# Fitting a nanobody to a Pvc16 domain

How do you cover a greasy patch surrounded by charges? On the Pvc16 N-terminal domain-containing protein from a Cytophagales bacterium, this site mixes helical phenylalanines and a valine with aspartates, lysines and glutamines. A binder must bury the former without stranding the latter away from water.

Every structure and change in binding here is computed, with nothing measured.

Target: MIYNALQAVVSQLNDFLKVNFQQTEDKAILGTILDEEGSVPEGNRNKVIMTVVNMDQETAAQWARTFVREERGGKKYELNNPLNFNVDILVSTLFTDYDESLKFLSEAIYFFQAKSVFTKEDTPKLPDNIQQLSFETIKLTYGEAHSLWTALGAKYMPSVLFKMRMLSFQNSERQEVYEVLYPVVVATPDHNMN

Starting nanobody: QVQLVESGGGLVQAGGSLRLSCAASGFTISNYDAWWYRQAPGKEREWVAAILSIIDGTWYADSVKGRFTISRDNAKNTVYLQMNSLKPEDTAVYYCNVRGLSSSPRVEDYWGQGTQVTVSA

Predicted starting complex, target first:
Amino acid sequence: MIYNALQAVVSQLNDFLKVNFQQTEDKAILGTILDEEGSVPEGNRNKVIMTVVNMDQETAAQWARTFVREERGGKKYELNNPLNFNVDILVSTLFTDYDESLKFLSEAIYFFQAKSVFTKEDTPKLPDNIQQLSFETIKLTYGEAHSLWTALGAKYMPSVLFKMRMLSFQNSERQEVYEVLYPVVVATPDHNMN
Amino acid sequence: QVQLVESGGGLVQAGGSLRLSCAASGFTISNYDAWWYRQAPGKEREWVAAILSIIDGTWYADSVKGRFTISRDNAKNTVYLQMNSLKPEDTAVYYCNVRGLSSSPRVEDYWGQGTQVTVSA
């Protein structure tokens, strides 16, 4: 589920990078920054590297268990309970030329600014049970960035961190069911949790 | 059934124009990134134009910029390549390609059969 969703996004990012840099090869990959030996894998060189660095299940989805029921012509329509995942994705650039690292990172940032929501209609490779993905930038303090890169075991490189929210439904009744998408109403954890 | 059918190729004199069509069936082409590629004899296949679903924009290879125009007619589920000011070096088989056809496990990125474009001096 998560792998296929991320590969769908990587495919579109690759199309965008290919046209903007007149490239013939895909430049974005999904992978770890370092291999098990602490070295940069050969396939990661001169690439935009998308790395999952955290993942949690949204508990607020239980609060949004309001079934949407709509009667039309005496028939009932309902949504199953949504299942939301939050995935933190680090987008790093590791090019031999530092200028190229900044150029590719800038285009990747622009891509997610221009397309922050991916739906089944515009992202056909999304798994069938995924209704949408949404991306927002996570701002890091210098200390948080230090902690992140220390945990990764890699030296700092040009990067941006996104939170990807994955909205999924499990349909149990398919006959006469209309797919109803609400804006994701997420009870965001309060930073002032006492 | 998923299909892409290219048409509109043929023989044209240098400086002339052709319009290629890529008619899609079995899916809504505007939801996908659509590409025109070409392959001249003995050369690798290269992209020449793209219309992306992502930003609703058009892009061109430097070799055709200003001469070729990609467009889409959603009502006809068709992508076009308008080729103007044609040169002998534009002679190739032109292919329509759609990336992101993955809603079915049996549907890969799809290529049409190609249409021959020949530009005479």

Numbering runs sequentially along each chain, without an antibody scheme. All swaps are in the nanobody, and each variant is built on and compared with the template, the best design so far.

## 1. Ile54→Leu + Trp59→Arg

This variant scores far below the template and has no reliable pose. In CDR2, Ile54 lies against target Gln12, Phe111 and Lys115, while Trp59 covers target Val19. Moving a branch or replacing that ring with a charge could spoil either fit.

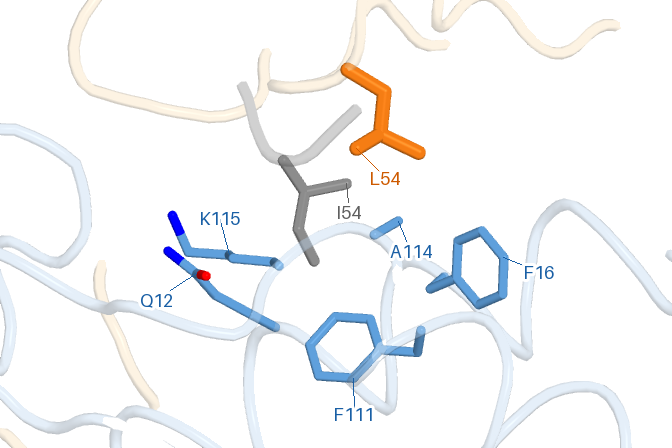
Ile54→Leu, overlaid on the template's pose near target Gln12, Phe111 and Lys115, with the old side chain gray, the new orange and target residues blue. In every panel, a dashed line is a polar contact in that particular model; the text follows the consensus of the predictions, so the two can differ.

## 2. Ile55→Phe + Trp59→Asn

Predicted binding is much worse, and the placement becomes uncertain. Ile55, also in CDR2, meets target Phe16 and Ala114. Phenylalanine keeps it hydrophobic, whereas small, polar asparagine would cover target Val19 poorly. Their effects cannot be separated here.

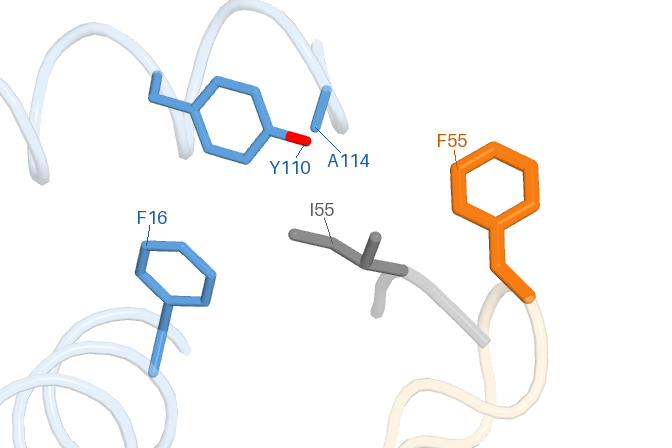
Ile55→Phe, overlaid near target Phe16 and Ala114.

## 3. Ile55→Val + Gly100→Tyr

The modelled interaction gets far weaker, with no dependable docking. Valine offers less reach toward target Phe16. Gly100, in CDR3, only grazes target Pro124 and Lys125, but its flexibility may matter to the loop.

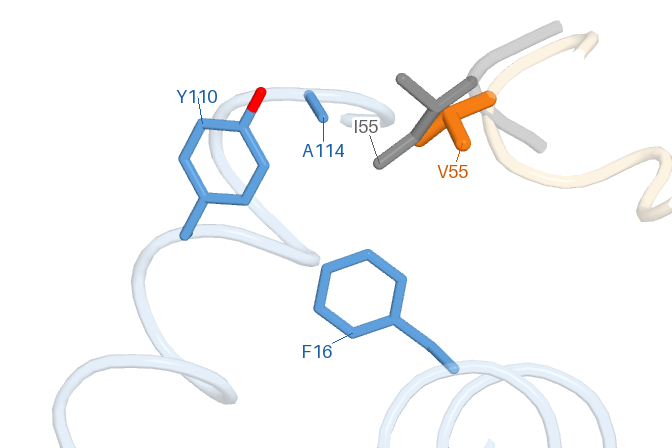
Ile55→Val near target Phe16, Tyr110 and Ala114.

## 4. Ile54→Lys + Arg99→Lys

This pair is greatly inferior by the score and yields no convincing complex. Lys54 would bring positive charge beside target Lys115. CDR3's Arg99 forms salt bridges with target Asp15 and Asp26, close to target Lys18; lysine keeps the charge but loses arginine's broad hydrogen-bonding tip.

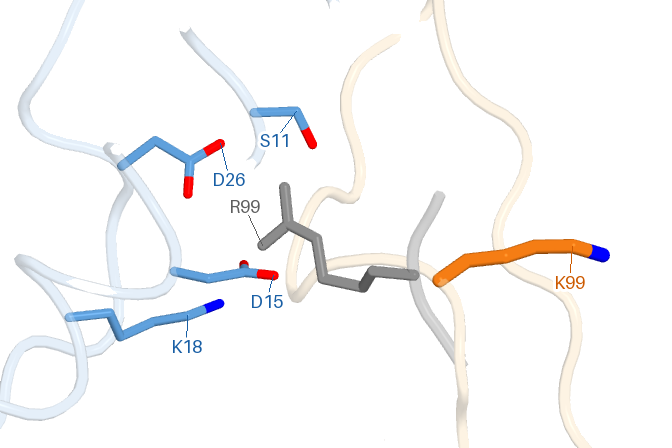
Arg99→Lys, overlaid near target Asp15, Lys18 and Asp26.

## 5. Leu52→Lys + Ser102→Gly

These swaps are predicted to diminish binding sharply, leaving the pose unresolved. CDR2's Leu52 rests on target Asp15 and Val19. Lysine might pair with the acid, but burying it beside valine could be costly. CDR3's Ser102 merely brushes target Lys125.

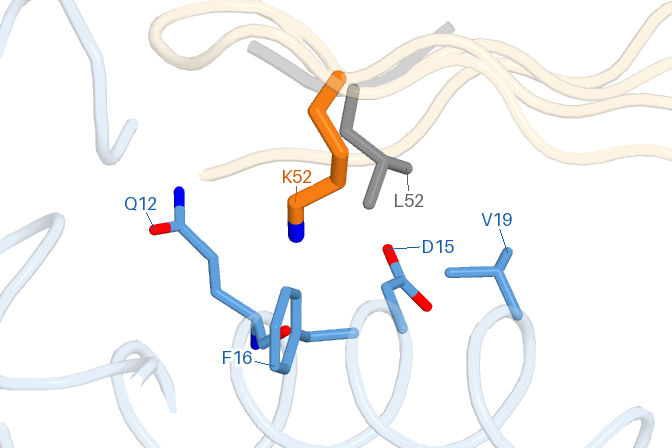
Leu52→Lys, overlaid near target Asp15, Phe16 and Val19.

## 6. Ile55→Phe + Gly100→Ala

The variant falls far below the template's score, without a trustworthy pose. Trp59 is intact this time, so the trouble may be the ring beside target Phe16, a less flexible CDR3, or both.

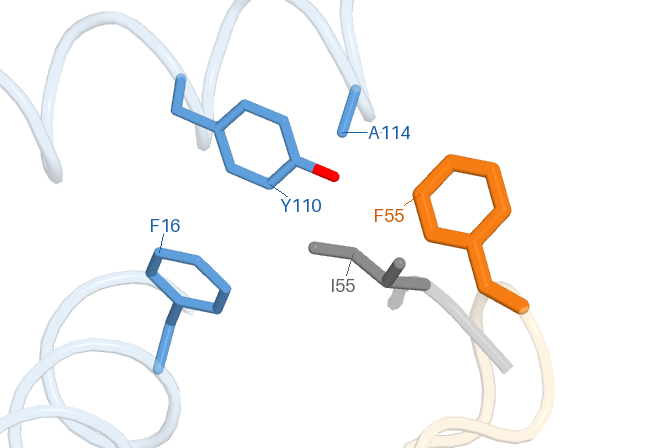
Ile55→Phe, overlaid near target Phe16, Tyr110 and Ala114.

## 7. Leu52→Met + Arg99→Lys

Despite conservative chemistry, this variant is predicted to bind much worse and finds no clear placement. Methionine lacks leucine's branched shape against target Val19, and lysine may not span target Asp15 and Asp26 as arginine does.

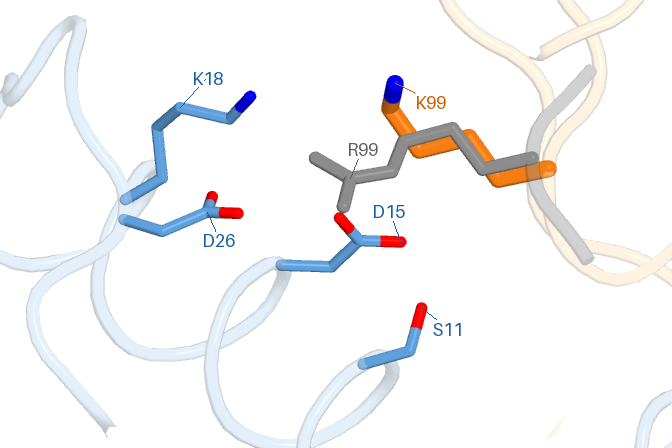
Arg99→Lys, overlaid near target Ser11, Asp15 and Asp26.

## 8. Ile54→Leu + Ser104→Ala

The score drops steeply, and the docking is again unreliable. CDR3's Ser104 has no lasting target contact, so suspicion falls on Leu54. The space by target Gln12 and Phe111 may prefer branching next to the backbone.

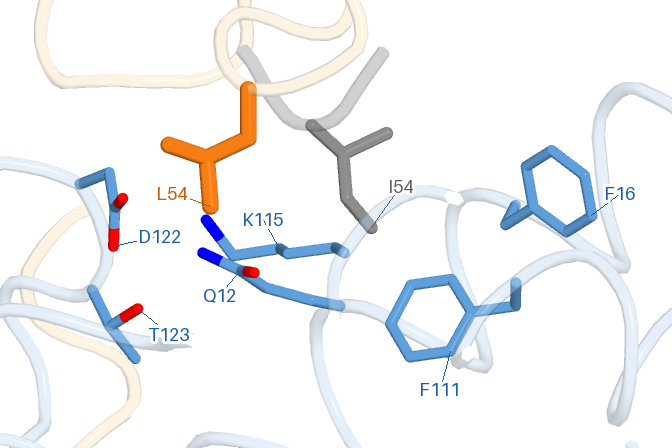
Ile54→Leu, overlaid near target Gln12, Phe111 and Lys115.

## 9. Ile54→Val + Arg99→Asp

This variant scores above the template and replaces it. Val54 keeps isoleucine's branch point and its contacts with target Gln12, Phe111 and Lys115, while Ile55 now reaches target Phe111.

Asp99 gives up the salt bridges and sits beside like-charged target Asp15, though it removes a positive charge near target Lys18. Better CDR2 seating may compensate, but neither swap is tested alone.

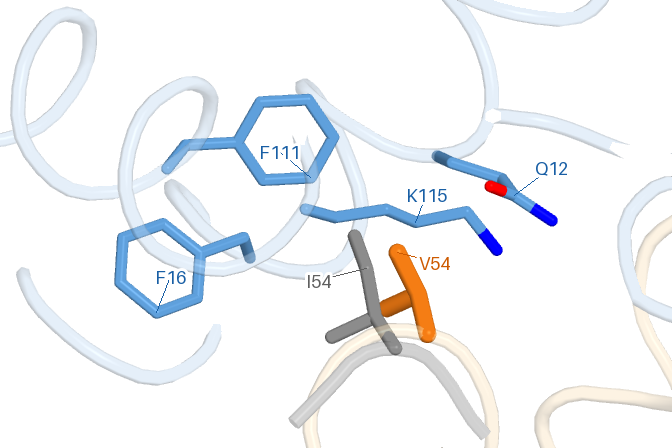
Ile54→Val near target Gln12, Phe111 and Lys115.

## 10. Asp33→Asn + Asp99→Arg

The score is essentially level, so the template stays. In CDR1, Asn33 trades repulsion from target Asp15 for hydrogen bonds to it and target Gln12. Arg99 regains its bridge to that aspartate but again approaches target Lys18. That repulsion, and the cost of shedding water, may offset the new bonds.

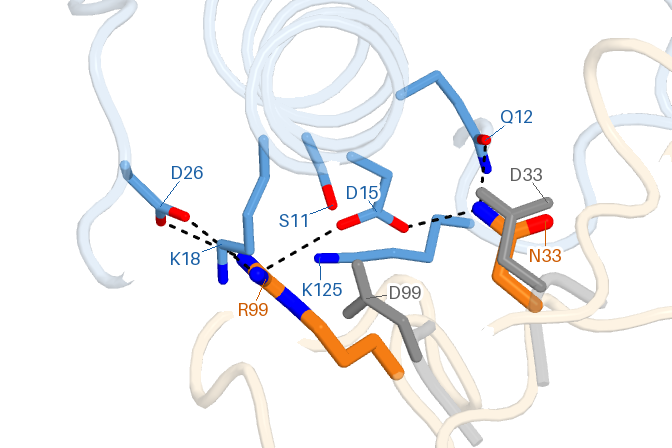
Asp33→Asn + Asp99→Arg near target Gln12, Asp15 and Lys18.

## 11. Asp33→Gly + Leu52→Phe

The modelled interaction weakens drastically and no firm pose emerges. Glycine removes the acid beside target Asp15 but may loosen CDR1, while phenylalanine could crowd leucine's place against target Val19.

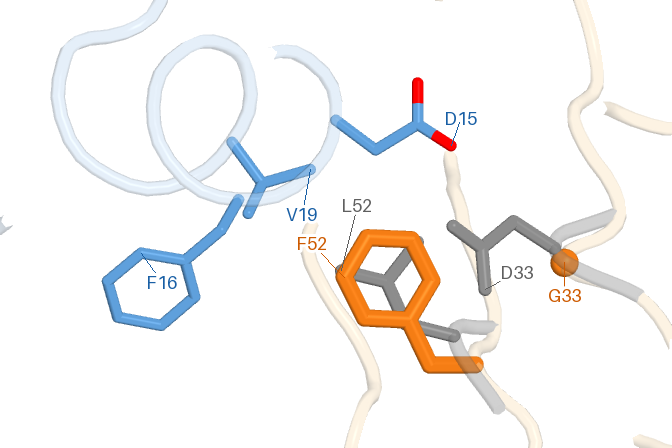
Asp33→Gly + Leu52→Phe, overlaid near target Asp15 and Val19.

## 12. Asp33→Tyr + Asp99→Arg

This combination scores far lower, with its position in doubt. It differs from variant 10 only in having tyrosine rather than asparagine at 33, which implicates the ring. There is probably too little room beside target Asp15.

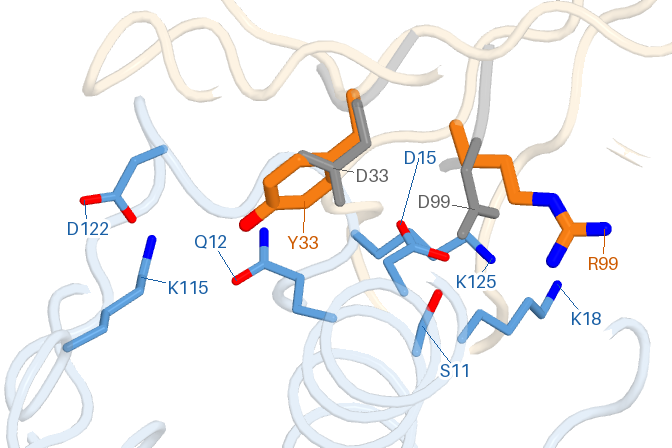
Asp33→Tyr + Asp99→Arg, overlaid near target Gln12, Asp15 and Lys18.

## 13. Leu52→Tyr + Ser102→Pro

Binding is predicted to suffer badly, and the complex is poorly defined. Tyrosine adds bulk against target Asp15 and Val19, while proline constrains CDR3. Leu52 looks hard to replace, although every swap there has had a companion.

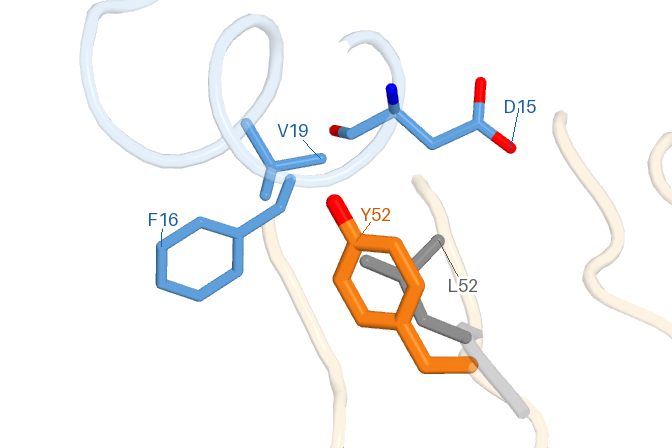
Leu52→Tyr, overlaid near target Asp15, Phe16 and Val19.

## 14. Tyr32→Pro + Asp33→Ser

Together these are predicted to boost binding, and both enter the template. Pro32 preserves tyrosine's contact with target Pro124 and may stiffen CDR1. Ser33 only skims target Asp15, removing a like-charge encounter.

Elsewhere, the nanobody's Asp109 gains a salt bridge to target Lys125 and framework Trp47 meets target Thr24, though Ile55 loses target Phe111. The benefit may be spread across the interface.

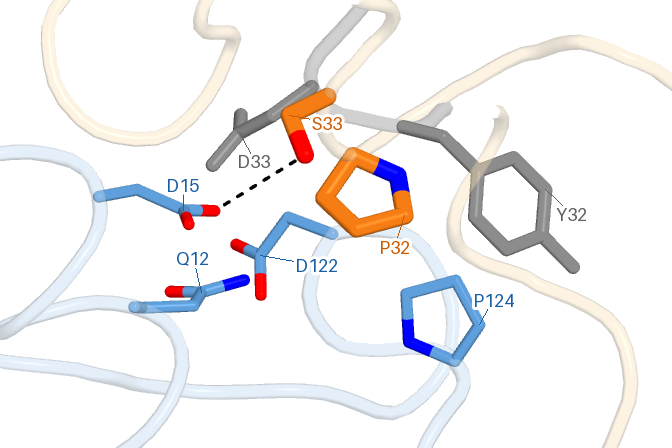
Tyr32→Pro + Asp33→Ser near target Asp15 and Pro124.

## 15. Ser33→Asn + Pro105→Phe

The variant is inferior by the score. Asn33 adds a hydrogen bond to target Asp15. In CDR3, Pro105 touches target Asn4 and Gln7; phenylalanine keeps the first and exchanges the second for target Lys125. The contacts offer no clear explanation, though losing proline could relax the loop.

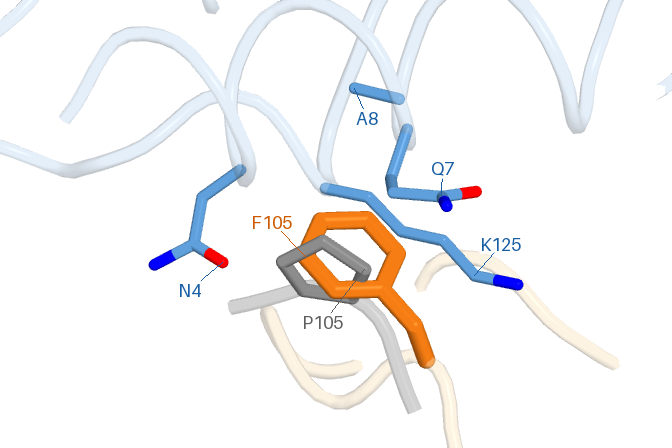
Pro105→Phe near target Asn4, Gln7 and Lys125.

## 16. Ile55→Phe + Asp99→Gln

The modelled interaction gets stronger, making this the new template. The pose shifts, and where Ile55 meets only target Phe16, Phe55 also reaches target Phe111, Ala114 and Lys115. Neutral Gln99 ends the repulsion from target Asp15, and the nanobody's Ser53 gains a hydrogen bond to target Gln12.

Phe55 also appears in variants 2 and 6, so its value probably depends on context: here Trp59 and Gly100 are both intact, and nearby residues have changed.

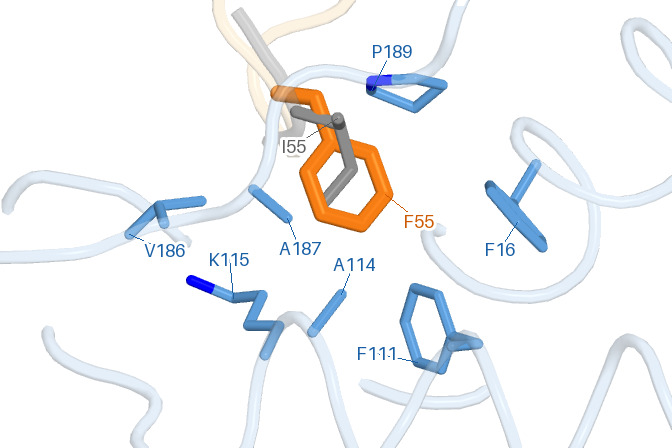
Ile55→Phe near target Phe16, Phe111, Ala114 and Lys115, with the old binder laid onto the new pose.

## 17. Gln99→Arg + Ser104→Ala

This variant is predicted to bind worse. Arg99 restores salt bridges to target Asp15 and Asp26, along with the repulsion from target Lys18, and Ala104 just grazes target Lys125. Meanwhile, framework Trp47 loses its packing and backbone hydrogen bond with target Thr24, and framework Asp62 stops packing against target Gln22. Those losses may outweigh the bridges.

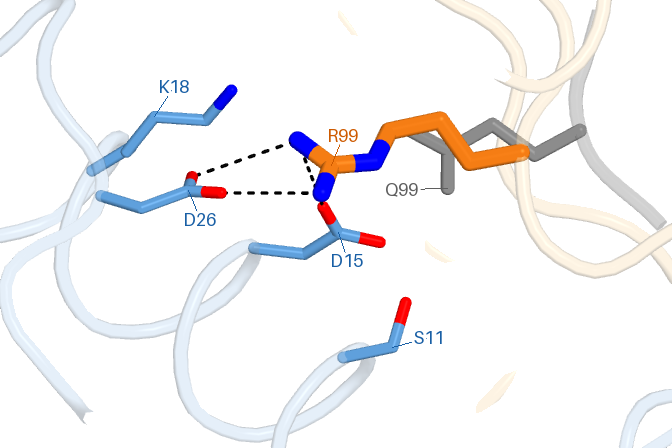
Gln99→Arg near target Asp15, Lys18 and Asp26.

## 18. Phe55→Ile + Gly100→Val

The score lands far below the template's. Ile55 keeps target Phe16 and Ala114 but gives up target Phe111 and Lys115, while Val100 loses glycine's faint contacts. Ser53's bond to target Gln12 and Trp47's hold on target Thr24 also disappear. Reduced packing and a distorted CDR3 could both contribute.

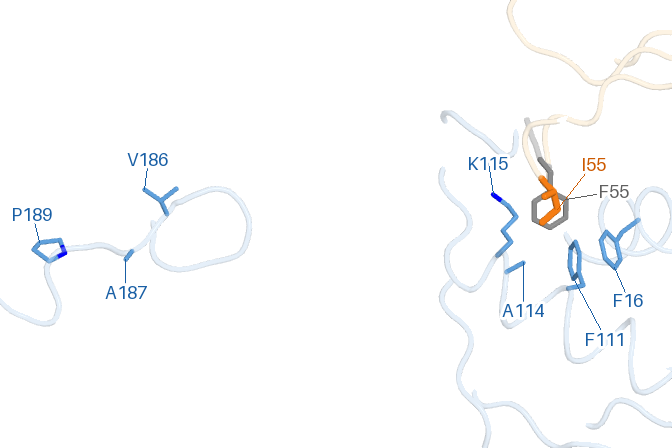
Phe55→Ile near target Phe16, Phe111, Ala114 and Lys115.

## What this target wants

The best design is variant 16, carrying Tyr32→Pro + Asp33→Ser + Ile54→Val + Ile55→Phe + Arg99→Gln. It scores far above the start, with moderate confidence in its predicted interface.

Final nanobody: QVQLVESGGGLVQAGGSLRLSCAASGFTISNPSAWWYRQAPGKEREWVAAILSVFDGTWYADSVKGRFTISRDNAKNTVYLQMNSLKPEDTAVYYCNVQGLSSSPRVEDYWGQGTQVTVSA

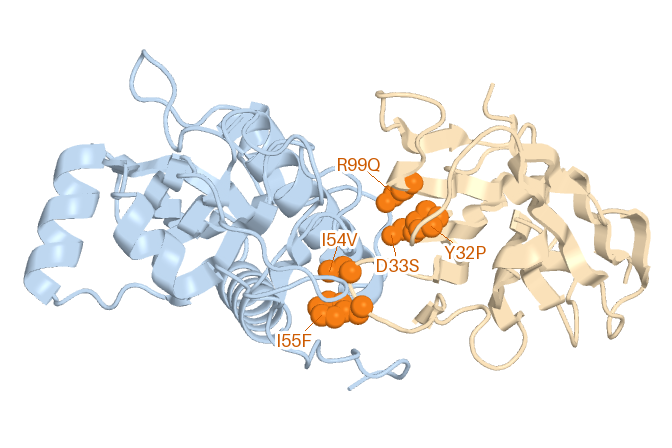
The final complex, with the target pale blue, the binder pale orange and side chains that differ from the start as orange spheres.

The predictions favor a closely fitted hydrophobic core. The nanobody's Trp35, Trp47, Leu52 and Trp59 gather around target Val19. Small, β-branched Val54 fits beside target Gln12 and Lys115, and in this setting aromatic Phe55 spans target Phe16, Phe111 and Ala114.

Polar contacts secure the edges: the nanobody's Ser53 bonds to target Gln12, its Tyr60 and Asp62 make backbone hydrogen bonds with target Gln22, and its Asp109 pairs with target Lys125. Facing target Asp15, the preferred combination is neutral, with serine at 33 and glutamine at 99. Restoring arginine's salt bridges never comes with a predicted gain.

The predictions argue against tyrosine at 33 and, more tentatively because swaps come in pairs, against leucine or lysine at 54 and any tested replacement of Leu52, Trp59 or Gly100.